Researcher: The target is a DUF6894 domain-containing protein from Rhizobium rosettiformans: MFYFDIRTEVCTIPDVEGIFMPTADHAIREAQLAARDMVIEAIMRETAIDGTTIEVRDEAGNIVEAVPLTSVIKFGHPHSASGT

The starting antibody Fv, with heavy (H:) and light (L:) chains numbered sequentially, is: VH: QVQLQESGPGLVKPSETLSLTCAVSGYSIINIHYSGWIRQPPGKGLEWIGSISLDGYTYYNPSLKSRVTISVDTSKNQFSLKLSSVTAADTAVYYCAGGLFFRRGGWNWGQGTLVTVSS VL: QSVLTQPPSVSAAPGQKVTISCSGSSSNIEDDPVSWYQQLPGTAPKLLIYDDNKRPSGIPDRFSGSKSGTSATLGITGLQTGDEADYYCGTRDFRFIIVFGGGTKLEIK

This is the structural model for those sequences.
């Protein structure tokens, strides 16, 4: 059983239900997918992507991974020398 | 377990505003990523009306967008629907629903309340 | 009318298996999570399946979901008379607009 807490700039919103996942790796991938969904939503709404982070927690209360929204974005190397 | 309960008038006159409230219990409303409204005309299928996300952004069914307002009152653990300028076509069972973050695509539904639009 | 297409009805005998299809498009089912709801007569819809194939707590494993391309399927095995209900698929499109199928009436004969 894993829990997916949402940490924002002002608070952490606990996941009180949890979801069964076979392994921590499955739970981390689900957190990355949820973060991707949040980023897509922010882009569609033309809103800023903030420091929101999904914290994957096990039954013992240990944080097994933290997934910032920005961590699911891959940026290419911009061509800054050629005429920005 | 999240529990959702609709309340409001069961009868609304044509051209007036339909106004419903959903009381959330078992969770704080801030633990629900999407809070939404769906309706079902008698003997017919489901129609999504709209939702409000955790951060207050609203999504509305394009066919209803000009007449719909969804809002949240976190201090009362409630969210609401206003549908303006109603006609007989707005007669339906109205459901409130909550979408949890990691139940992707899933909604937990209230009991529903029938709203009849009639003179 | 419905954005998602479901058969109007299916029927089967107790103990049998049935599948209910839900056809959509690349703008919804293909890229977005699919859910399934059971609506018993006179009651609110109940979540059976979320995220294509996952069951919430309390839903027996005789209910299953799958997705391939632009189509989703609800499977029900070991049919019981209490399974007689309307079944709806739901998803969101690329604009985060929620869409439903027209519903499928399951009759147990």
């Amino acid at each position: 059983m894993f829990y997916f807490d949402i940490r924002t700039e002002v608070c952490t919103i606990p996941d009180v239900e949890g979801i069964f996942m076979p392994t921590a790796d499955h739970a981390i991938r689900e957190a990355q997918l949820a973060a991707r969904d949040m980023v897509i939503e922010a882009i569609m709404r033309e809103t800023a992507i903030d420091g929101t982070t999904i914290e994957v927690r096990d039954e013992a209360g240990n944080i097994v991974e933290a997934v910032p929204l920005t961590s699911v974005i891959k940026f290419g190397h911009p061509h800054s020398a050629s005429g920005t | 377990q999240v529990q959702l309960q609709e309340s409001g008038p069961g009868l609304v006159k044509p051209s007036e505003t339909l106004s419903l409230t959903c009381a959330v219990s078992g969770y704080s409303i801030i633990n629900i990523h999407y809070s939404g409204w769906i309706r079902q005309p008698p003997g017919k299928g489901l129609e999504w009306i709209g939702s409000i996300s955790l951060d207050g952004y609203t999504y509305y069914n394009p066919s209803l967008k000009s007449r719909v307002t969804i809002s949240v009152d976190t201090s009362k653990n409630q969210f609401s629907l206003k549908l303006s300028s109603v006609t007989a076509a707005d007669t339906a069972v109205y459901y409130c629903a909550g979408g949890l973050f990691f139940r992707r695509g899933g909604w937990n539904w209230g009991q529903g309340t029938l709203v009849t639009v009639s003179s | 009318q419905s954005v998602l297409t479901q058969p109007p009805s299916v029927s089967a005998a107790p103990g049998q298996k049935v599948t209910i299809s839900c056809s959509g498009s690349s703008s919804n089912i293909e890229d977005d999570p699919v859910s399934w709801y059971q609506q018993l007569p006179g009651t609110a819809p109940k979540l059976l399946i979320y995220d294509d194939n996952k069951r919430p707590s309390g839903i027996p494993d005789r209910f299953s979901g799958s997705k391939s391309g632009t189509s989703a399927t609800l499977g029900i095995t070991g049919l019981q008379t209490g399974d007689e209900a309307d079944y709806y698929c739901g998803t969101r499109d690329f604009r985060f607009i929620i869409v439903f199928g027209g519903g499928t009436k399951l009759e147990i004969k």

Modeller: All structures and binding changes here are computed, not measured.

Researcher: What does H:Ile32Gln/L:Pro56Lys/L:Phe94Arg do to binding?

Modeller: It is predicted to enhance binding, and becomes the current lead. In CDR-H1 and CDR-L2, neither H:32 nor L:56 makes steady contact before or after, while L:94 in CDR-L3 still just grazes the target's Met44. H:Tyr27 stops packing on the target's Glu17. These contacts don't explain the gain.

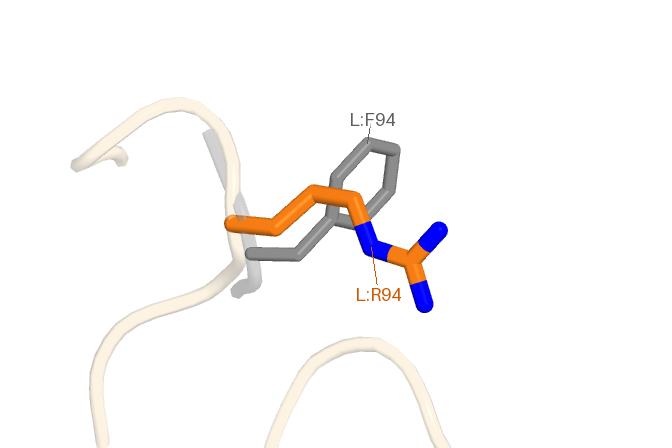
L:Phe94Arg, old side chain gray and new orange, with no target residue (otherwise blue) near enough to draw. Here and below, any dashes link polar atoms that lie close in one sampled model; the text follows the consensus of the predictions, so the two can differ.

Researcher: With H:Ser53Glu, is binding tightened or loosened?

Modeller: Loosened, by the prediction. This CDR-H2 serine only brushes the target's Arg45. Glutamate forms a salt bridge there but sits near the target's Glu41, and H:Tyr34 and H:Tyr59 lose some packing. Repulsion may outweigh the new bridge.

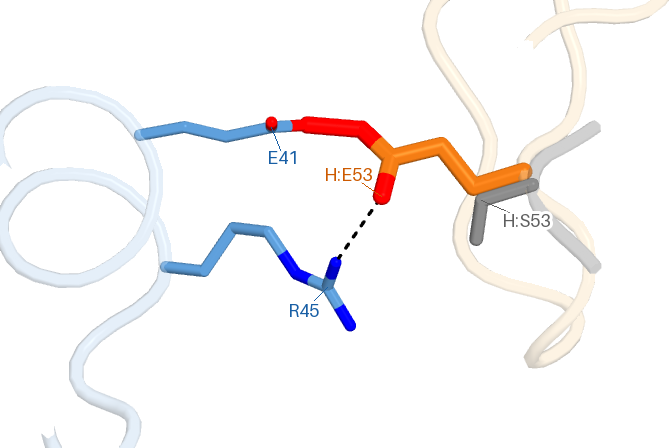
H:Ser53Glu with target Glu41 and Arg45.

Researcher: Is H:Leu100Asn going to bind worse?

Modeller: No, better in the model, so it carries forward. Leucine in CDR-H3 packs on the target's Ile6 and Asp15, whereas asparagine makes no steady contact. Its neighbours may settle better: H:His33 gains packing on Ile6, H:Phe101 on Met38 and H:Tyr27 on Glu17.

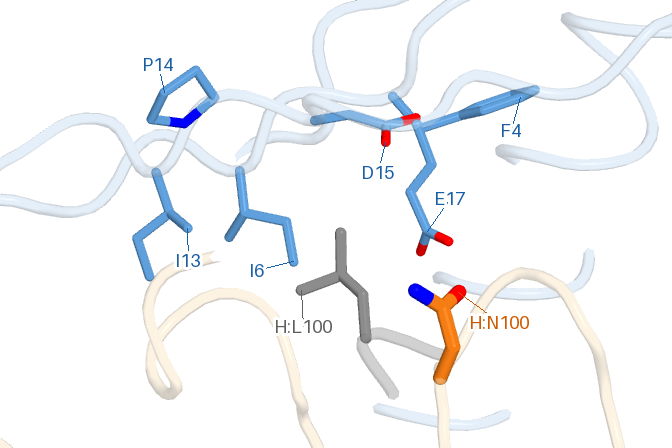
H:Leu100Asn with target residues including Ile6 and Asp15.

Researcher: Does H:Ser53Asp/H:Tyr57Asp/H:Phe102Lys retain less affinity than the current lead?

Modeller: Yes, far less is predicted, and no reliable complex emerges. In the lead, H:Ser53 brushes Arg45, H:Tyr57 packs against it, and H:Phe102 in CDR-H3 nestles among the target's Phe4, Ile6, Ala34 and Ile54. Burying lysine there is plausibly costly, but this step cannot separate the three substitutions.

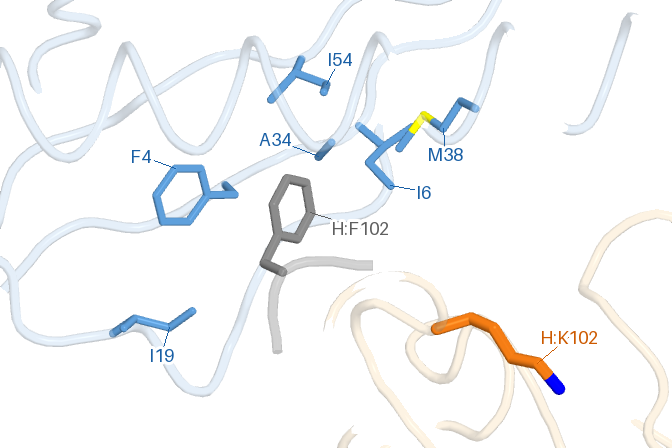
H:Phe102Lys laid onto the earlier pose, with target residues including Phe4, Ile6, Ala34 and Ile54.

Researcher: Is H:Tyr27His/H:Asp55Gln/H:Arg103Asn worth it?

Modeller: Probably not; binding is predicted to fall. Histidine in CDR-H1 hydrogen-bonds to Glu17 but gives up Val16. Glutamine in CDR-H2 trades a salt bridge with Arg45 for hydrogen bonds to Glu41 and the Met38 backbone. Asparagine in CDR-H3 loses arginine's bridge to Glu17, and H:Arg104 loses its own to Asp37. The new contacts apparently cannot replace three charge pairs.

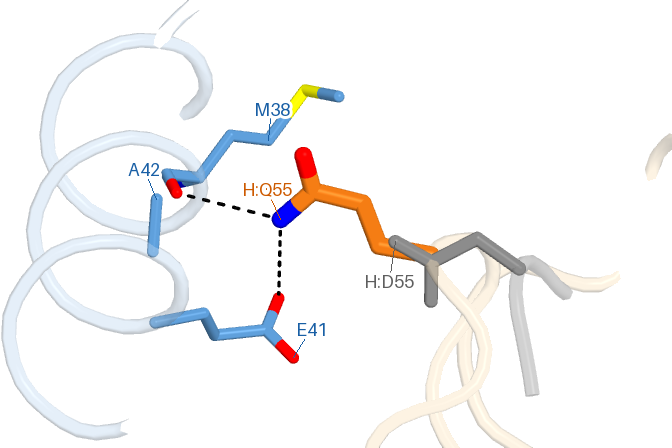
H:Asp55Gln with target Met38, Glu41 and Ala42, the old binder laid onto the new pose.

Researcher: How does H:Tyr34Arg/H:Phe102Glu/L:Tyr50Ile affect binding?

Modeller: It greatly impairs predicted binding. Arginine in CDR-H1 replaces tyrosine's hydrogen bond and packing on Glu41 with a salt bridge, and the framework isoleucine packs on Ile19, which tyrosine hardly reaches. Glutamate keeps only Ile6 of phenylalanine's hydrophobic partners. I suspect that loss most, though it isn't isolated.

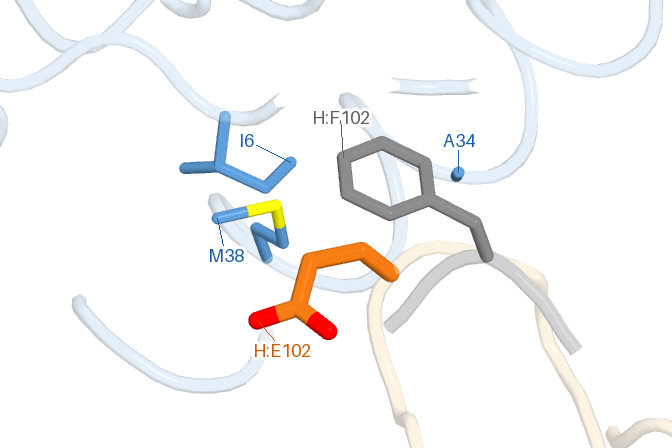
H:Phe102Glu with target Ile6, Ala34 and Met38, the old binder laid onto the new pose.

Researcher: Does H:Thr58Asp tighten or loosen binding?

Modeller: The model has it loosened. Neither residue at this CDR-H2 position touches the target steadily, so contacts offer no explanation.

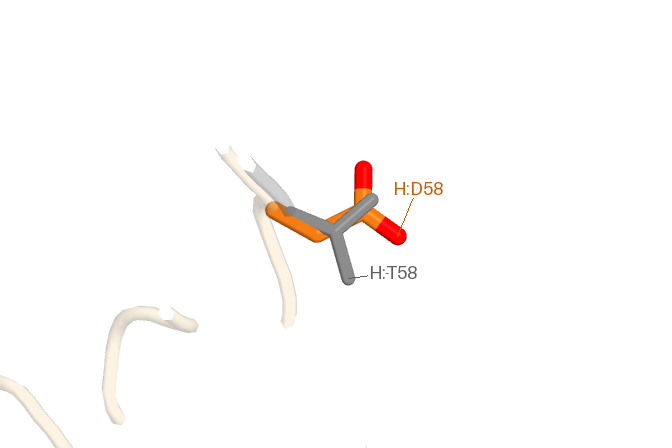
H:Thr58Asp, with no target residue near enough to draw.

Researcher: Will H:Phe102Trp bind worse?

Modeller: Yes, worse is expected. Tryptophan keeps Phe4, Ile6, Ala34 and Ile54 and adds Met38. Touching more need not mean fitting better, and the larger ring may crowd this hydrophobic site.

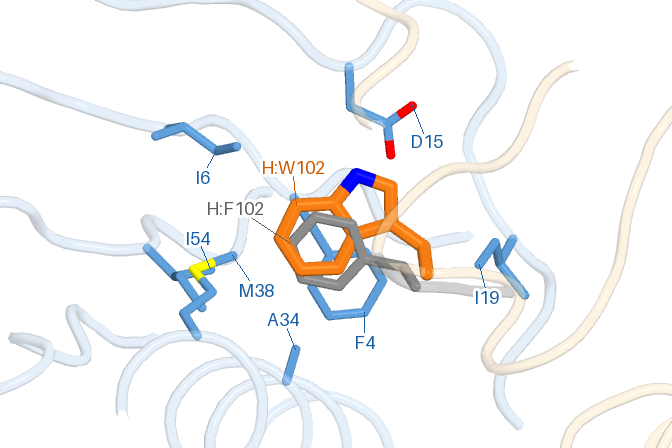
H:Phe102Trp with target residues including Phe4, Ile6, Ala34, Met38 and Ile54.

Researcher: Does H:Tyr57Ala/H:Arg103Lys/L:Asp51Phe hold less affinity than the current lead?

Modeller: Yes, much less by the prediction, with no trustworthy docked structure. The substitutions remove the ring against Arg45, the arginine engaging Glu17, Gly18 and Ile19, and a CDR-L2 aspartate close to the target's Glu30. Any relief of that repulsion isn't enough, and the individual effects are unknown.

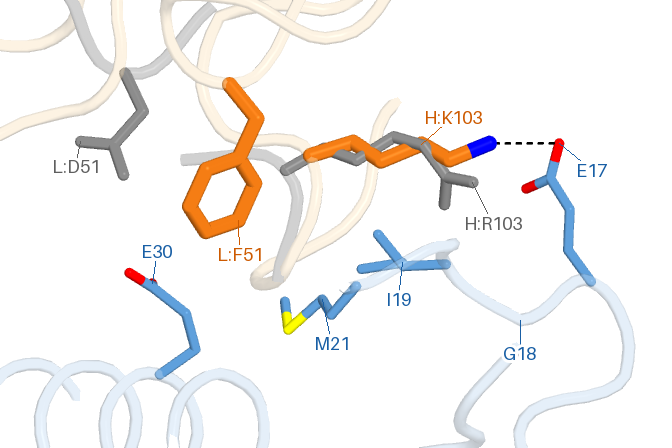
H:Arg103Lys and L:Asp51Phe with target Glu17, Gly18, Ile19, Met21 and Glu30.

Researcher: Is H:Arg104Ser worth making?

Modeller: Probably not; a large drop in binding is predicted. This CDR-H3 arginine pairs with Asp37 on a target helix, while short, neutral serine makes no steady contact. H:Ile30 also comes off Ile13. As a lone substitution, it suggests that this salt bridge is an anchor.

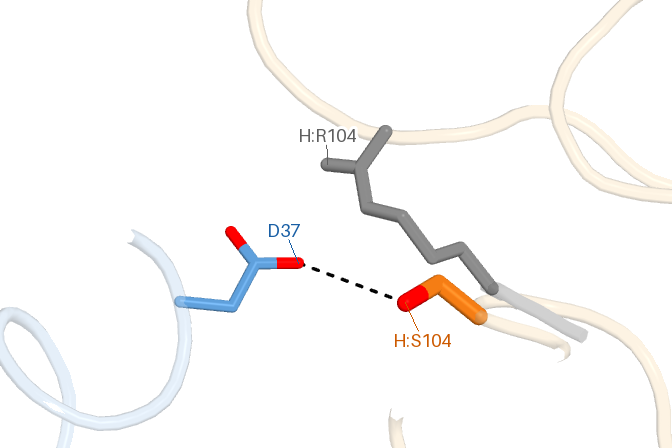
H:Arg104Ser with target Asp37.

Researcher: What does H:Arg103His do?

Modeller: It leaves predicted binding about unchanged, and the lead stays. Histidine keeps the packing on Ile19 but loses the Glu17 salt bridge and the hydrogen bond to Gly18's backbone. H:Tyr27 also leaves Glu17, but L:Lys56 now pairs with it, perhaps compensating.

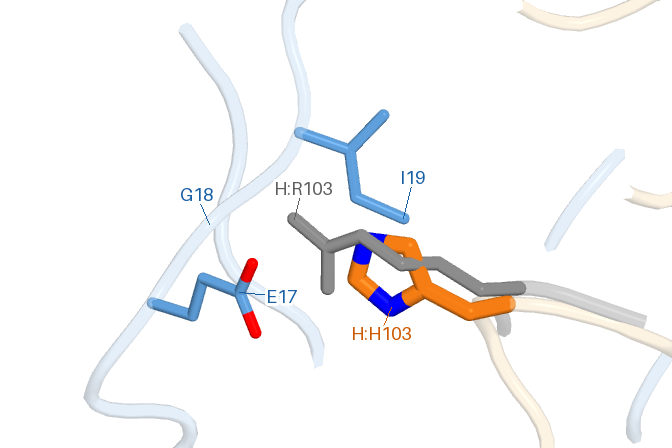
H:Arg103His with target Glu17, Gly18 and Ile19.

Researcher: And with H:Arg103Leu, tighter or looser?

Modeller: Looser, as modelled. Leucine loses the same polar bonds and scarcely reaches Ile19, while H:Tyr27 comes off Val16 and Glu17. Unlike with histidine, no replacement bridge appears, which may account for the difference.

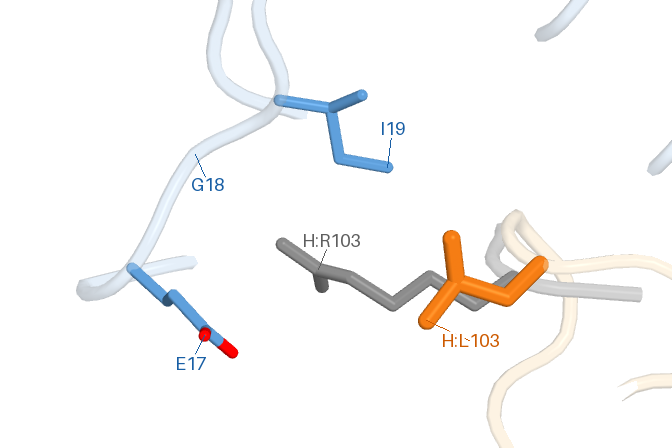
H:Arg103Leu with target Glu17, Gly18 and Ile19.

Researcher: Is H:Asp55Leu/H:Arg103Pro/L:Asp32Asn going to bind worse?

Modeller: Yes, far worse in the prediction. Leucine packs on Met38 instead of pairing with Arg45, proline merely skims Ile19, and L:32 in CDR-L1 remains without steady contact. The binder shifts, and H:Tyr34 loses its hydrogen bond to Glu41. Removing two salt bridges may be responsible, as may proline's constraint on the loop.

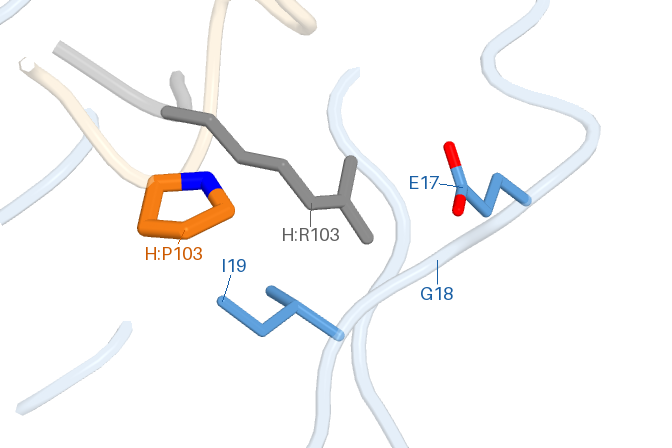
H:Arg103Pro with target Glu17, Gly18 and Ile19.

Researcher: Does L:Phe96Ile retain less affinity?

Modeller: Yes, it is computed to retain less. The CDR-L3 phenylalanine covers the target's Ile40, Glu41 and Met44, while isoleucine covers only Met44. L:Arg95 picks up Ile40 and Met44, but a broad ring seems to suit this helix face better.

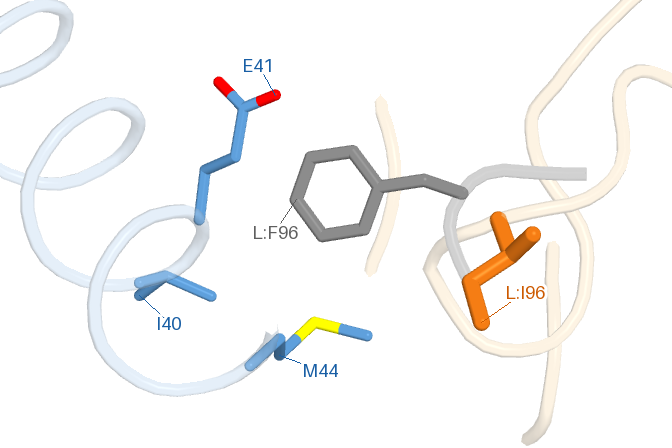
L:Phe96Ile with target Ile40, Glu41 and Met44.

Researcher: What about H:Ser53His, is it worth it?

Modeller: Probably, yes. A gain in binding is predicted, making it the current lead. Histidine lightly touches Glu41 as well as Arg45, without glutamate's negative charge, though H:Tyr59 stops packing on Glu41. Such faint contacts don't fully explain the gain.

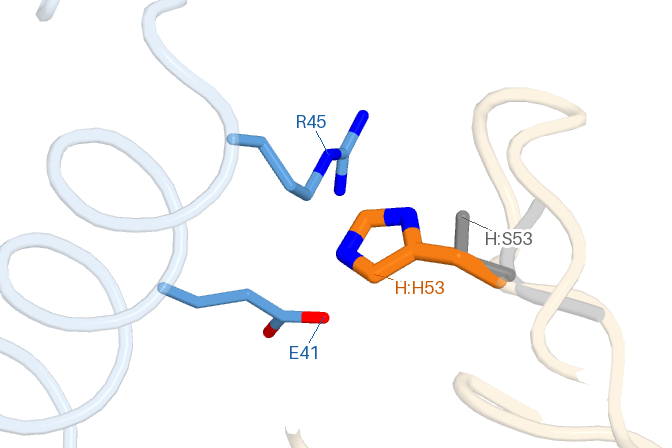
H:Ser53His with target Glu41 and Arg45.

Researcher: Which design is best overall?

Modeller: The one carrying H:Ile32Gln/H:Ser53His/H:Leu100Asn/L:Pro56Lys/L:Phe94Arg, predicted to bind far better than the start, with a confidently modelled interface: VH: QVQLQESGPGLVKPSETLSLTCAVSGYSIINQHYSGWIRQPPGKGLEWIGSIHLDGYTYYNPSLKSRVTISVDTSKNQFSLKLSSVTAADTAVYYCAGGNFFRRGGWNWGQGTLVTVSS VL: QSVLTQPPSVSAAPGQKVTISCSGSSSNIEDDPVSWYQQLPGTAPKLLIYDDNKRKSGIPDRFSGSKSGTSATLGITGLQTGDEADYYCGTRDRRFIIVFGGGTKLEIK

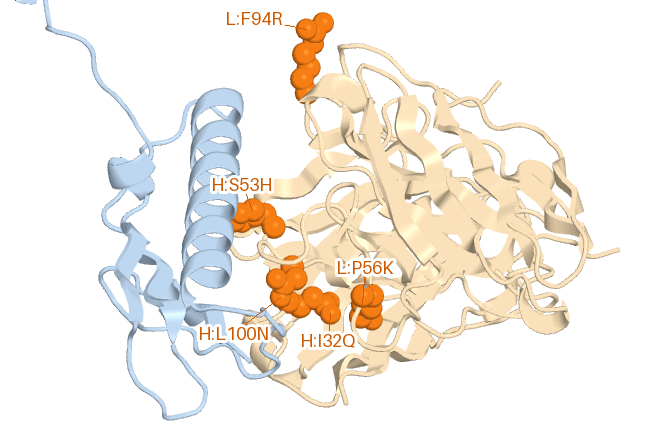
The final complex, target pale blue and binder pale orange, with changed side chains as orange spheres.

Researcher: So what does this target want from a binder?

Modeller: The predictions favor phenylalanine at H:102 against Phe4, Ile6, Ala34 and Ile54, arginine at H:104 against Asp37, and an aromatic ring at L:96 over Glu41 and Met44. H:103 suits arginine or histidine, both of which pack on Ile19. The best design also keeps H:Tyr34 and H:Tyr59 hydrogen-bonded to Glu41, and H:Asp55 and H:Tyr57 on Arg45, though none is tested alone.

Around that core, they favor asparagine at H:100 and histidine at H:53, despite little direct contact. They argue against acids at H:53 or H:58, extra bulk and probably charge at H:102, leucine at H:103, and giving up the H:Arg104 salt bridge.